# Side-chain swaps in a minibinder against a bacterial DUF1415 protein

A binder for this site on a bacterial DUF1415 domain-containing protein faced a mixed chemical problem. Acidic helices lay beside nonpolar patches, while loops and strands exposed backbone groups. Covering such a surface meant burying hydrocarbon while replacing the hydrogen bonds that polar atoms had made with water.

Target sequence: MATSHKIIKQTKKWIADVVVACHFCPFAAQVIKEQKVHYEVDTQIAMDGCMDAVLRELIRLDGDNNIETTFLIFPEAFAQFDDFLDLVTLAEKLLKRKGYAGIYQLASFHPLYRFAGSTDSDAANYTNRSVYPMLHLLREASIDKALEHYKNPEDIPAANIAFAQEKGLSSMKTLRESCF

Starting minibinder, 93 residues: GERELVRELVREIEAVVRASGGRDAYALIYNEIISFYERHPELSRAERKRIQKRALEIFFRENRDLFASDRERNNVYYSLIDAFFGPLMFRPR

Every structure and ranking here reflected a prediction of the interface, not an experiment. Each mutant was compared with the parent sequence, meaning the best design up to that point.

## Asn75His

Asn75His, in binder helix 4, ranked better and was carried forward. Asparagine had rested against target Leu85 and Ala116 and hydrogen-bonded to Arg114. Histidine kept the bond to the Arg114 backbone, added one to the Ala116 backbone and reached Phe81. Its ring probably suited this patch by combining a broader packing surface with polar nitrogens.

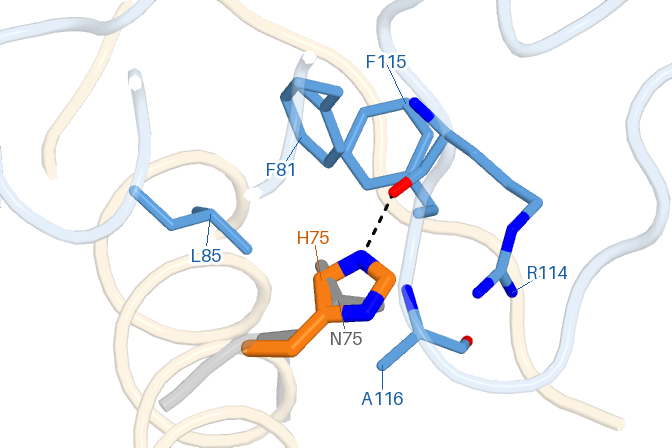
Asn75His, with the old side chain gray, the new one orange, and target Phe81, Leu85, Arg114 and Ala116 blue. Throughout, dashed lines are the polar contacts of just the one model drawn; the text follows the consensus of the predictions, so the two can differ.

## Arg91Ala

With Arg91Ala, the mutant ranked far better and became the parent sequence. Arginine, in the binder's C-terminal tail, had lain against target Phe115, Ala124 and Ile161. Alanine made no lasting contact, while binder Phe90 gained target Phe27. Removing a long, charged side chain may have let the tail settle more favorably.

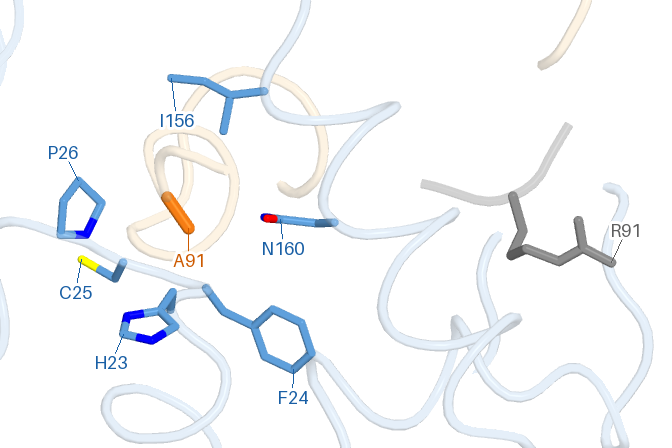
Arg91Ala, with the old binder overlaid on the new pose, near target Phe24, Cys25 and Ile156.

## Val76Lys

Val76Lys left the ranking about the same and was not kept. Both side chains reached from helix 4 to target Ala116, suggesting that lysine's hydrocarbon stem could stand in for valine. Binder His75 lost its bond to the Ala116 backbone without evident net cost.

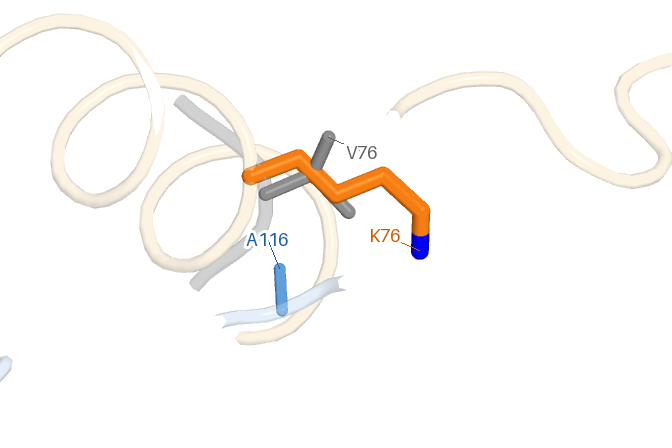
Val76Lys beside target Ala116.

## Pro87Val

The tail swap Pro87Val ranked level with the parent sequence, so proline stayed. Proline had only grazed target Phe24 and Cys25, and valine grazed Cys25. Proline's rigid ring was apparently not essential here.

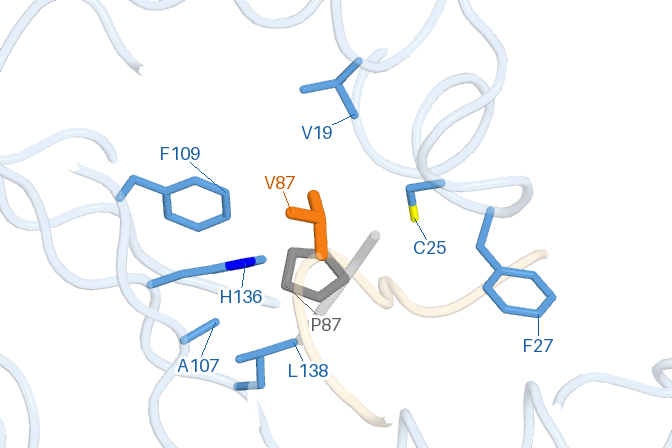
Pro87Val near target Cys25, Phe27, Ala107 and Leu138.

## Arg45Val and Asp82Val

Together, Arg45Val and Asp82Val ranked far worse and were dropped. In binder helix 3, Val45 still met target Leu147 and Pro153 but lost arginine's bonds to the Tyr150 and Lys151 backbone. In helix 4, binder Asp82 had hydrogen-bonded to target Ser108, including its backbone, and to Tyr113; valine merely touched Phe115. Losing that polar network was a plausible cause, although the pair could not separate the two effects.

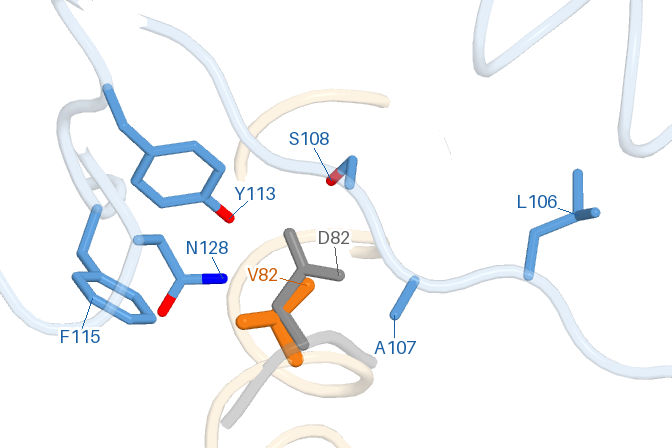
Asp82Val among target Ser108, Tyr113 and Phe115.

## Asp82Glu

Asp82Glu ranked worse, and the binder retained aspartate. Glutamate still bonded to the target Ser108 backbone and gained a bond to Asn128, but lost those to the Ser108 and Tyr113 side chains. Since the charge was unchanged, the extra methylene probably misplaced the carboxylate relative to these hydroxyls.

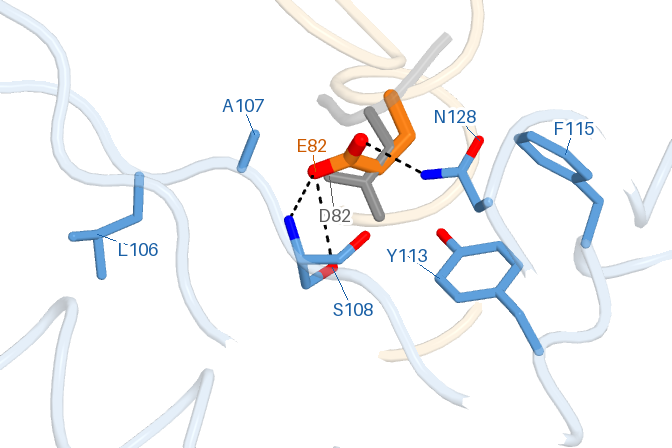
Asp82Glu with target Ser108, Tyr113, Phe115 and Asn128.

## Phe90Tyr

The Phe90Tyr mutant ranked worse and was set aside. In the tail, phenylalanine had leaned on target Phe27, whereas tyrosine lay against Ile156. The added hydroxyl, costly to bury without a partner, may have disfavored the earlier arrangement.

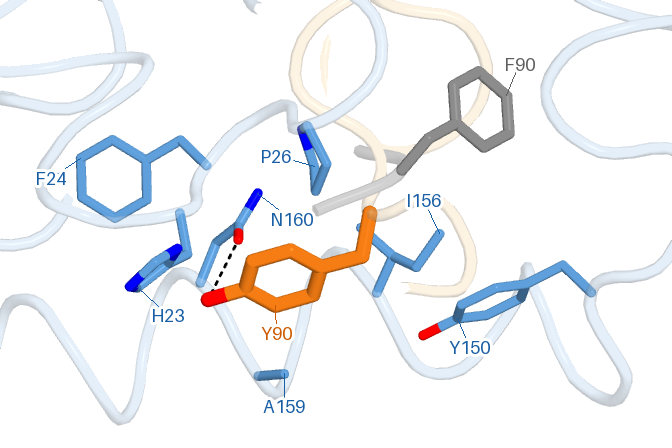
Phe90Tyr near target Phe24, Pro26 and Ile156.

## Lys53Leu

Lys53Leu, in helix 3, made little difference to the ranking, and lysine remained. Leucine only brushed target Gln105 and Glu140, giving up a hydrogen bond to the former and a salt bridge to the latter. Those interactions may have barely repaid the cost of shedding water.

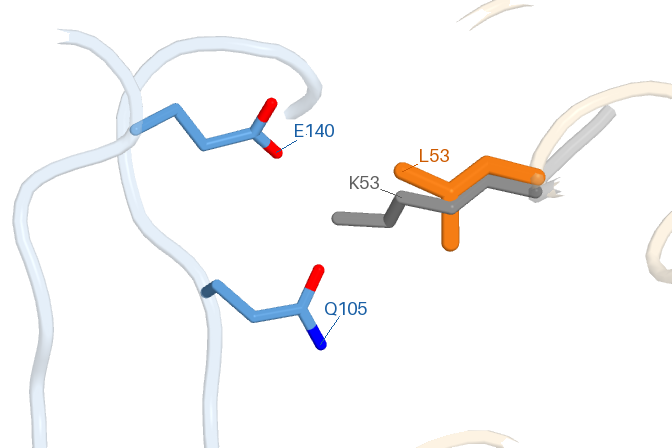
Lys53Leu facing target Gln105 and Glu140.

## His75Tyr and Leu88His

The mutant combining His75Tyr and Leu88His ranked far worse, and neither swap was kept. Tyr75 added contact with target Phe115 but lost the Ala116 backbone bond. In the tail, Leu88 had skimmed target Cys25 and Ile156, while His88 settled against Phe24 and Cys25 and bonded through its backbone to Asn160. Tyrosine's bulk or histidine's polarity could have been responsible; neither was tested alone.

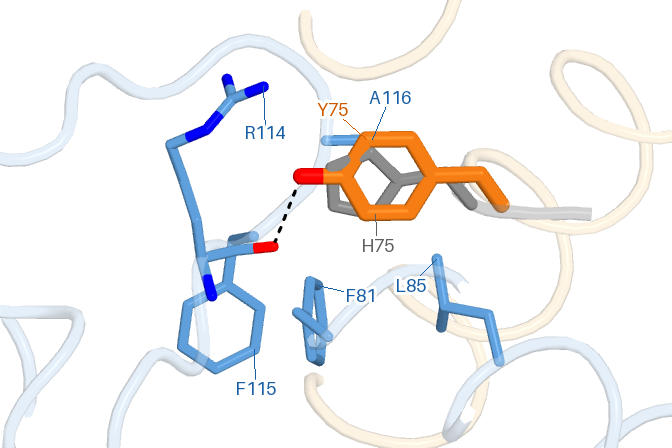
His75Tyr against target Phe81, Leu85, Arg114, Phe115 and Ala116.

## His75Gln

His75Gln ranked worse, leaving histidine in place. Glutamine held on to target Leu85, Ala116 and the Arg114 backbone, but lost the Phe81 contact and the Ala116 backbone bond. Both amides had thus trailed histidine, suggesting that this patch preferred a compact ring able to pack and hydrogen-bond at once.

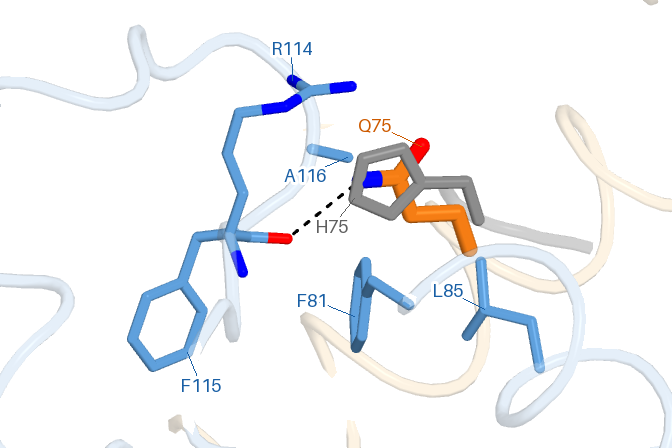
His75Gln with target Phe81, Leu85, Arg114 and Ala116.

## Arg93Gly

At the binder's C-terminus, Arg93Gly ranked about the same and was not adopted. Arginine had no consistent partner, while glycine's backbone bonded to target Glu68 and Lys145. Bonds from a flexible chain end perhaps contributed little.

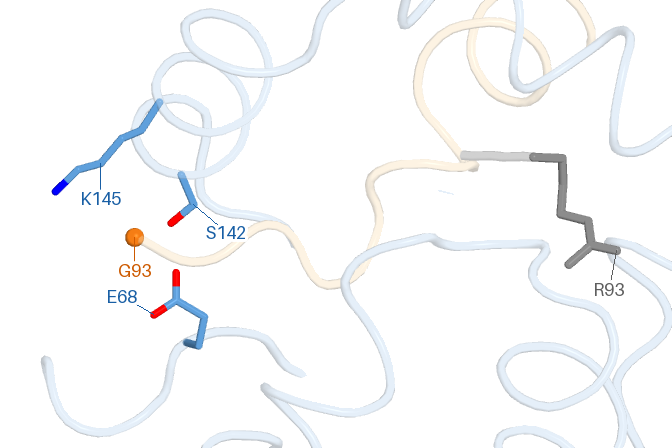
Arg93Gly, with the old binder overlaid on the new pose, near target Glu68, Ser142 and Lys145.

## Gly86Ile

The ranking hardly moved with Gly86Ile, so glycine stayed. Just beyond helix 4, glycine had lightly touched target Ala107; isoleucine reached Asn128, and neighboring binder residues gained nonpolar contacts. The contacts did not explain why this brought no benefit.

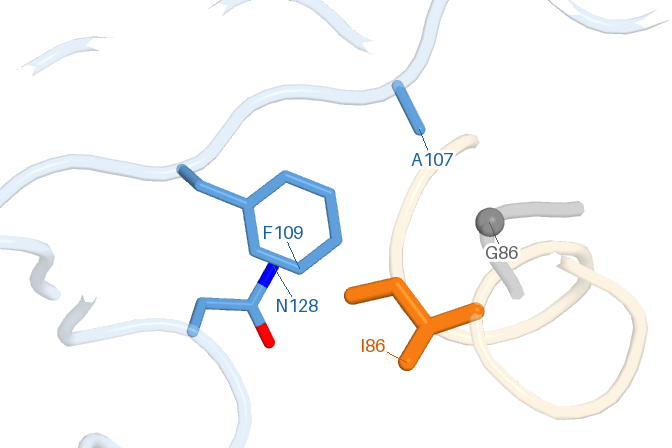
Gly86Ile near target Ala107, Phe109 and Asn128.

## Met89Ile

Met89Ile ranked on a par with the parent sequence, which was retained. Methionine had lacked a stable contact, whereas isoleucine met target Cys25 and His136. Again, extra packing by the tail was not enough.

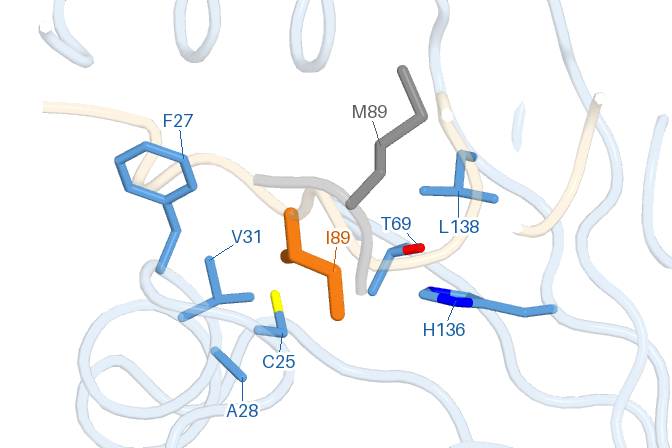
Met89Ile, with the old binder overlaid on the new pose, near target Cys25, Phe27 and His136.

## Arg45Ala and Pro92Ser

Arg45Ala with Pro92Ser ranked better, and both entered the parent sequence. Ala45 preserved the packing against target Leu147 and Pro153 without arginine's bonds to the target backbone. Pro92 had had no regular partner, while serine made glancing contacts, including target Glu34 and Lys145, and binder Leu88 gained target Ile143. Either swap could have helped. Arginine's bonds appeared dispensable, which pointed toward Asp82Val in the earlier pair without proving it responsible.

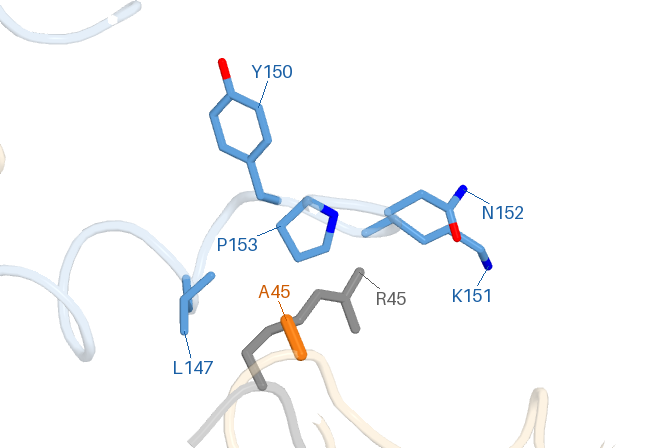
Arg45Ala beside target Leu147, Tyr150, Lys151 and Pro153.

## Arg71Met

Arg71Met, in helix 4, produced no clear change in rank and was not kept. Salt bridges to target Asp82, Asp83 and Asp86 disappeared, while methionine lay against target Asp82 and Leu85. Nonpolar contact may have offset the loss, or the bridges may have been worth little.

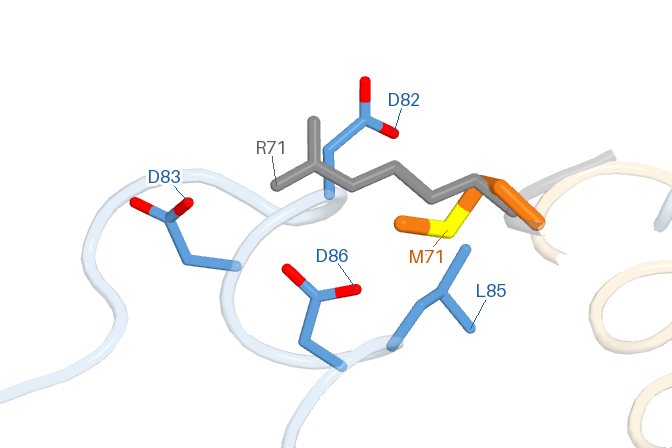
Arg71Met facing target Asp82, Asp83, Leu85 and Asp86.

## Phe85Leu

Phe85Leu ranked much like the parent sequence, so phenylalanine remained at the end of helix 4. It had contacted target Gln105, and leucine added Ala107, Leu138 and Ile143. Meanwhile, binder Leu88 lost Ile143 and binder Lys53 lost its Gln105 bond, so gains and losses possibly canceled.

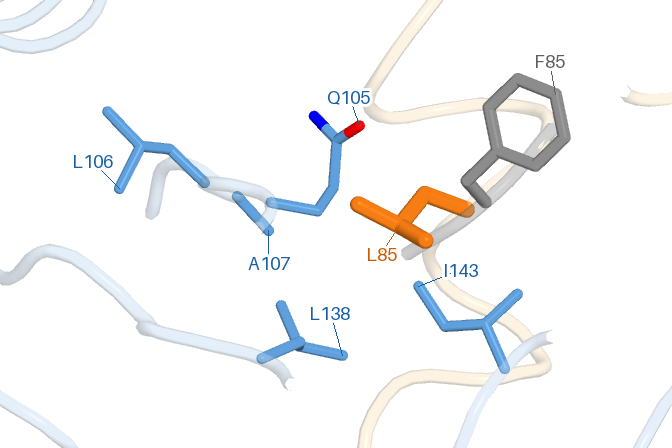
Phe85Leu among target Gln105, Ala107, Leu138 and Ile143.

## Tyr37Ala

Tyr37Ala, in binder helix 2, ranked better and was kept. Both residues touched target Glu154, and the differences lay elsewhere. Binder Tyr30 gained target Pro157 and a bond to the Ala158 backbone, binder Arg48 bonded to the target Lys151 backbone, and some tail contacts vanished. The smaller side chain may have let the helices sit more snugly.

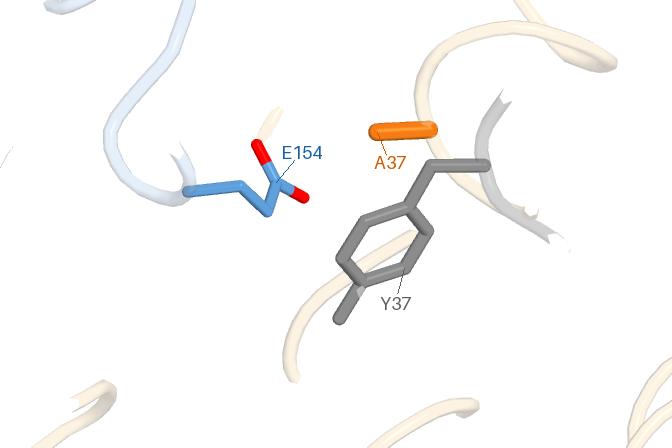
Tyr37Ala beside target Glu154.

## What this target wanted from a binder

The best design carried Tyr37Ala, Arg45Ala, Asn75His, Arg91Ala and Pro92Ser. It ranked far better than the start, and its interface was predicted with confidence.

Final sequence: GERELVRELVREIEAVVRASGGRDAYALIYNEIISFAERHPELSAAERKRIQKRALEIFFRENRDLFASDRERNHVYYSLIDAFFGPLMFASR

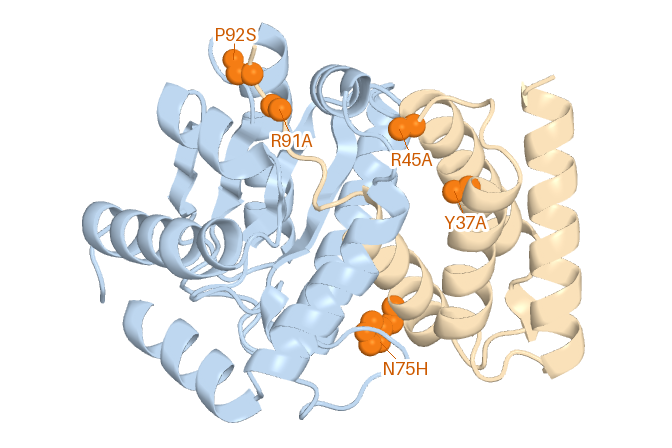
The final complex, with the target pale blue, the binder pale orange and side chains differing from the start as orange spheres.

The predictions favored an interface built on binder helix 4. Position 75 did best with histidine, set against target Phe81 and Leu85 and bonded to the Arg114 and Ala116 backbone. Binder position 82 did best with aspartate, whose short reach matched target Ser108 and Tyr113. Binder Tyr78 and Ser79 supplied packing between them but were never varied.

Elsewhere on the binder, the predictions favored alanine at 37 and 91, phenylalanine over tyrosine at 90, and Ala45 together with Ser92. They disfavored amides at 75, glutamate at 82, and the pairs Val45 with Val82 and Tyr75 with His88. The salt bridges from 53 or 71 could be given up, and simply adding tail contacts earned nothing. Overall, the models preferred closely fitted polar side chains on helix 4, with less bulk at several surrounding positions.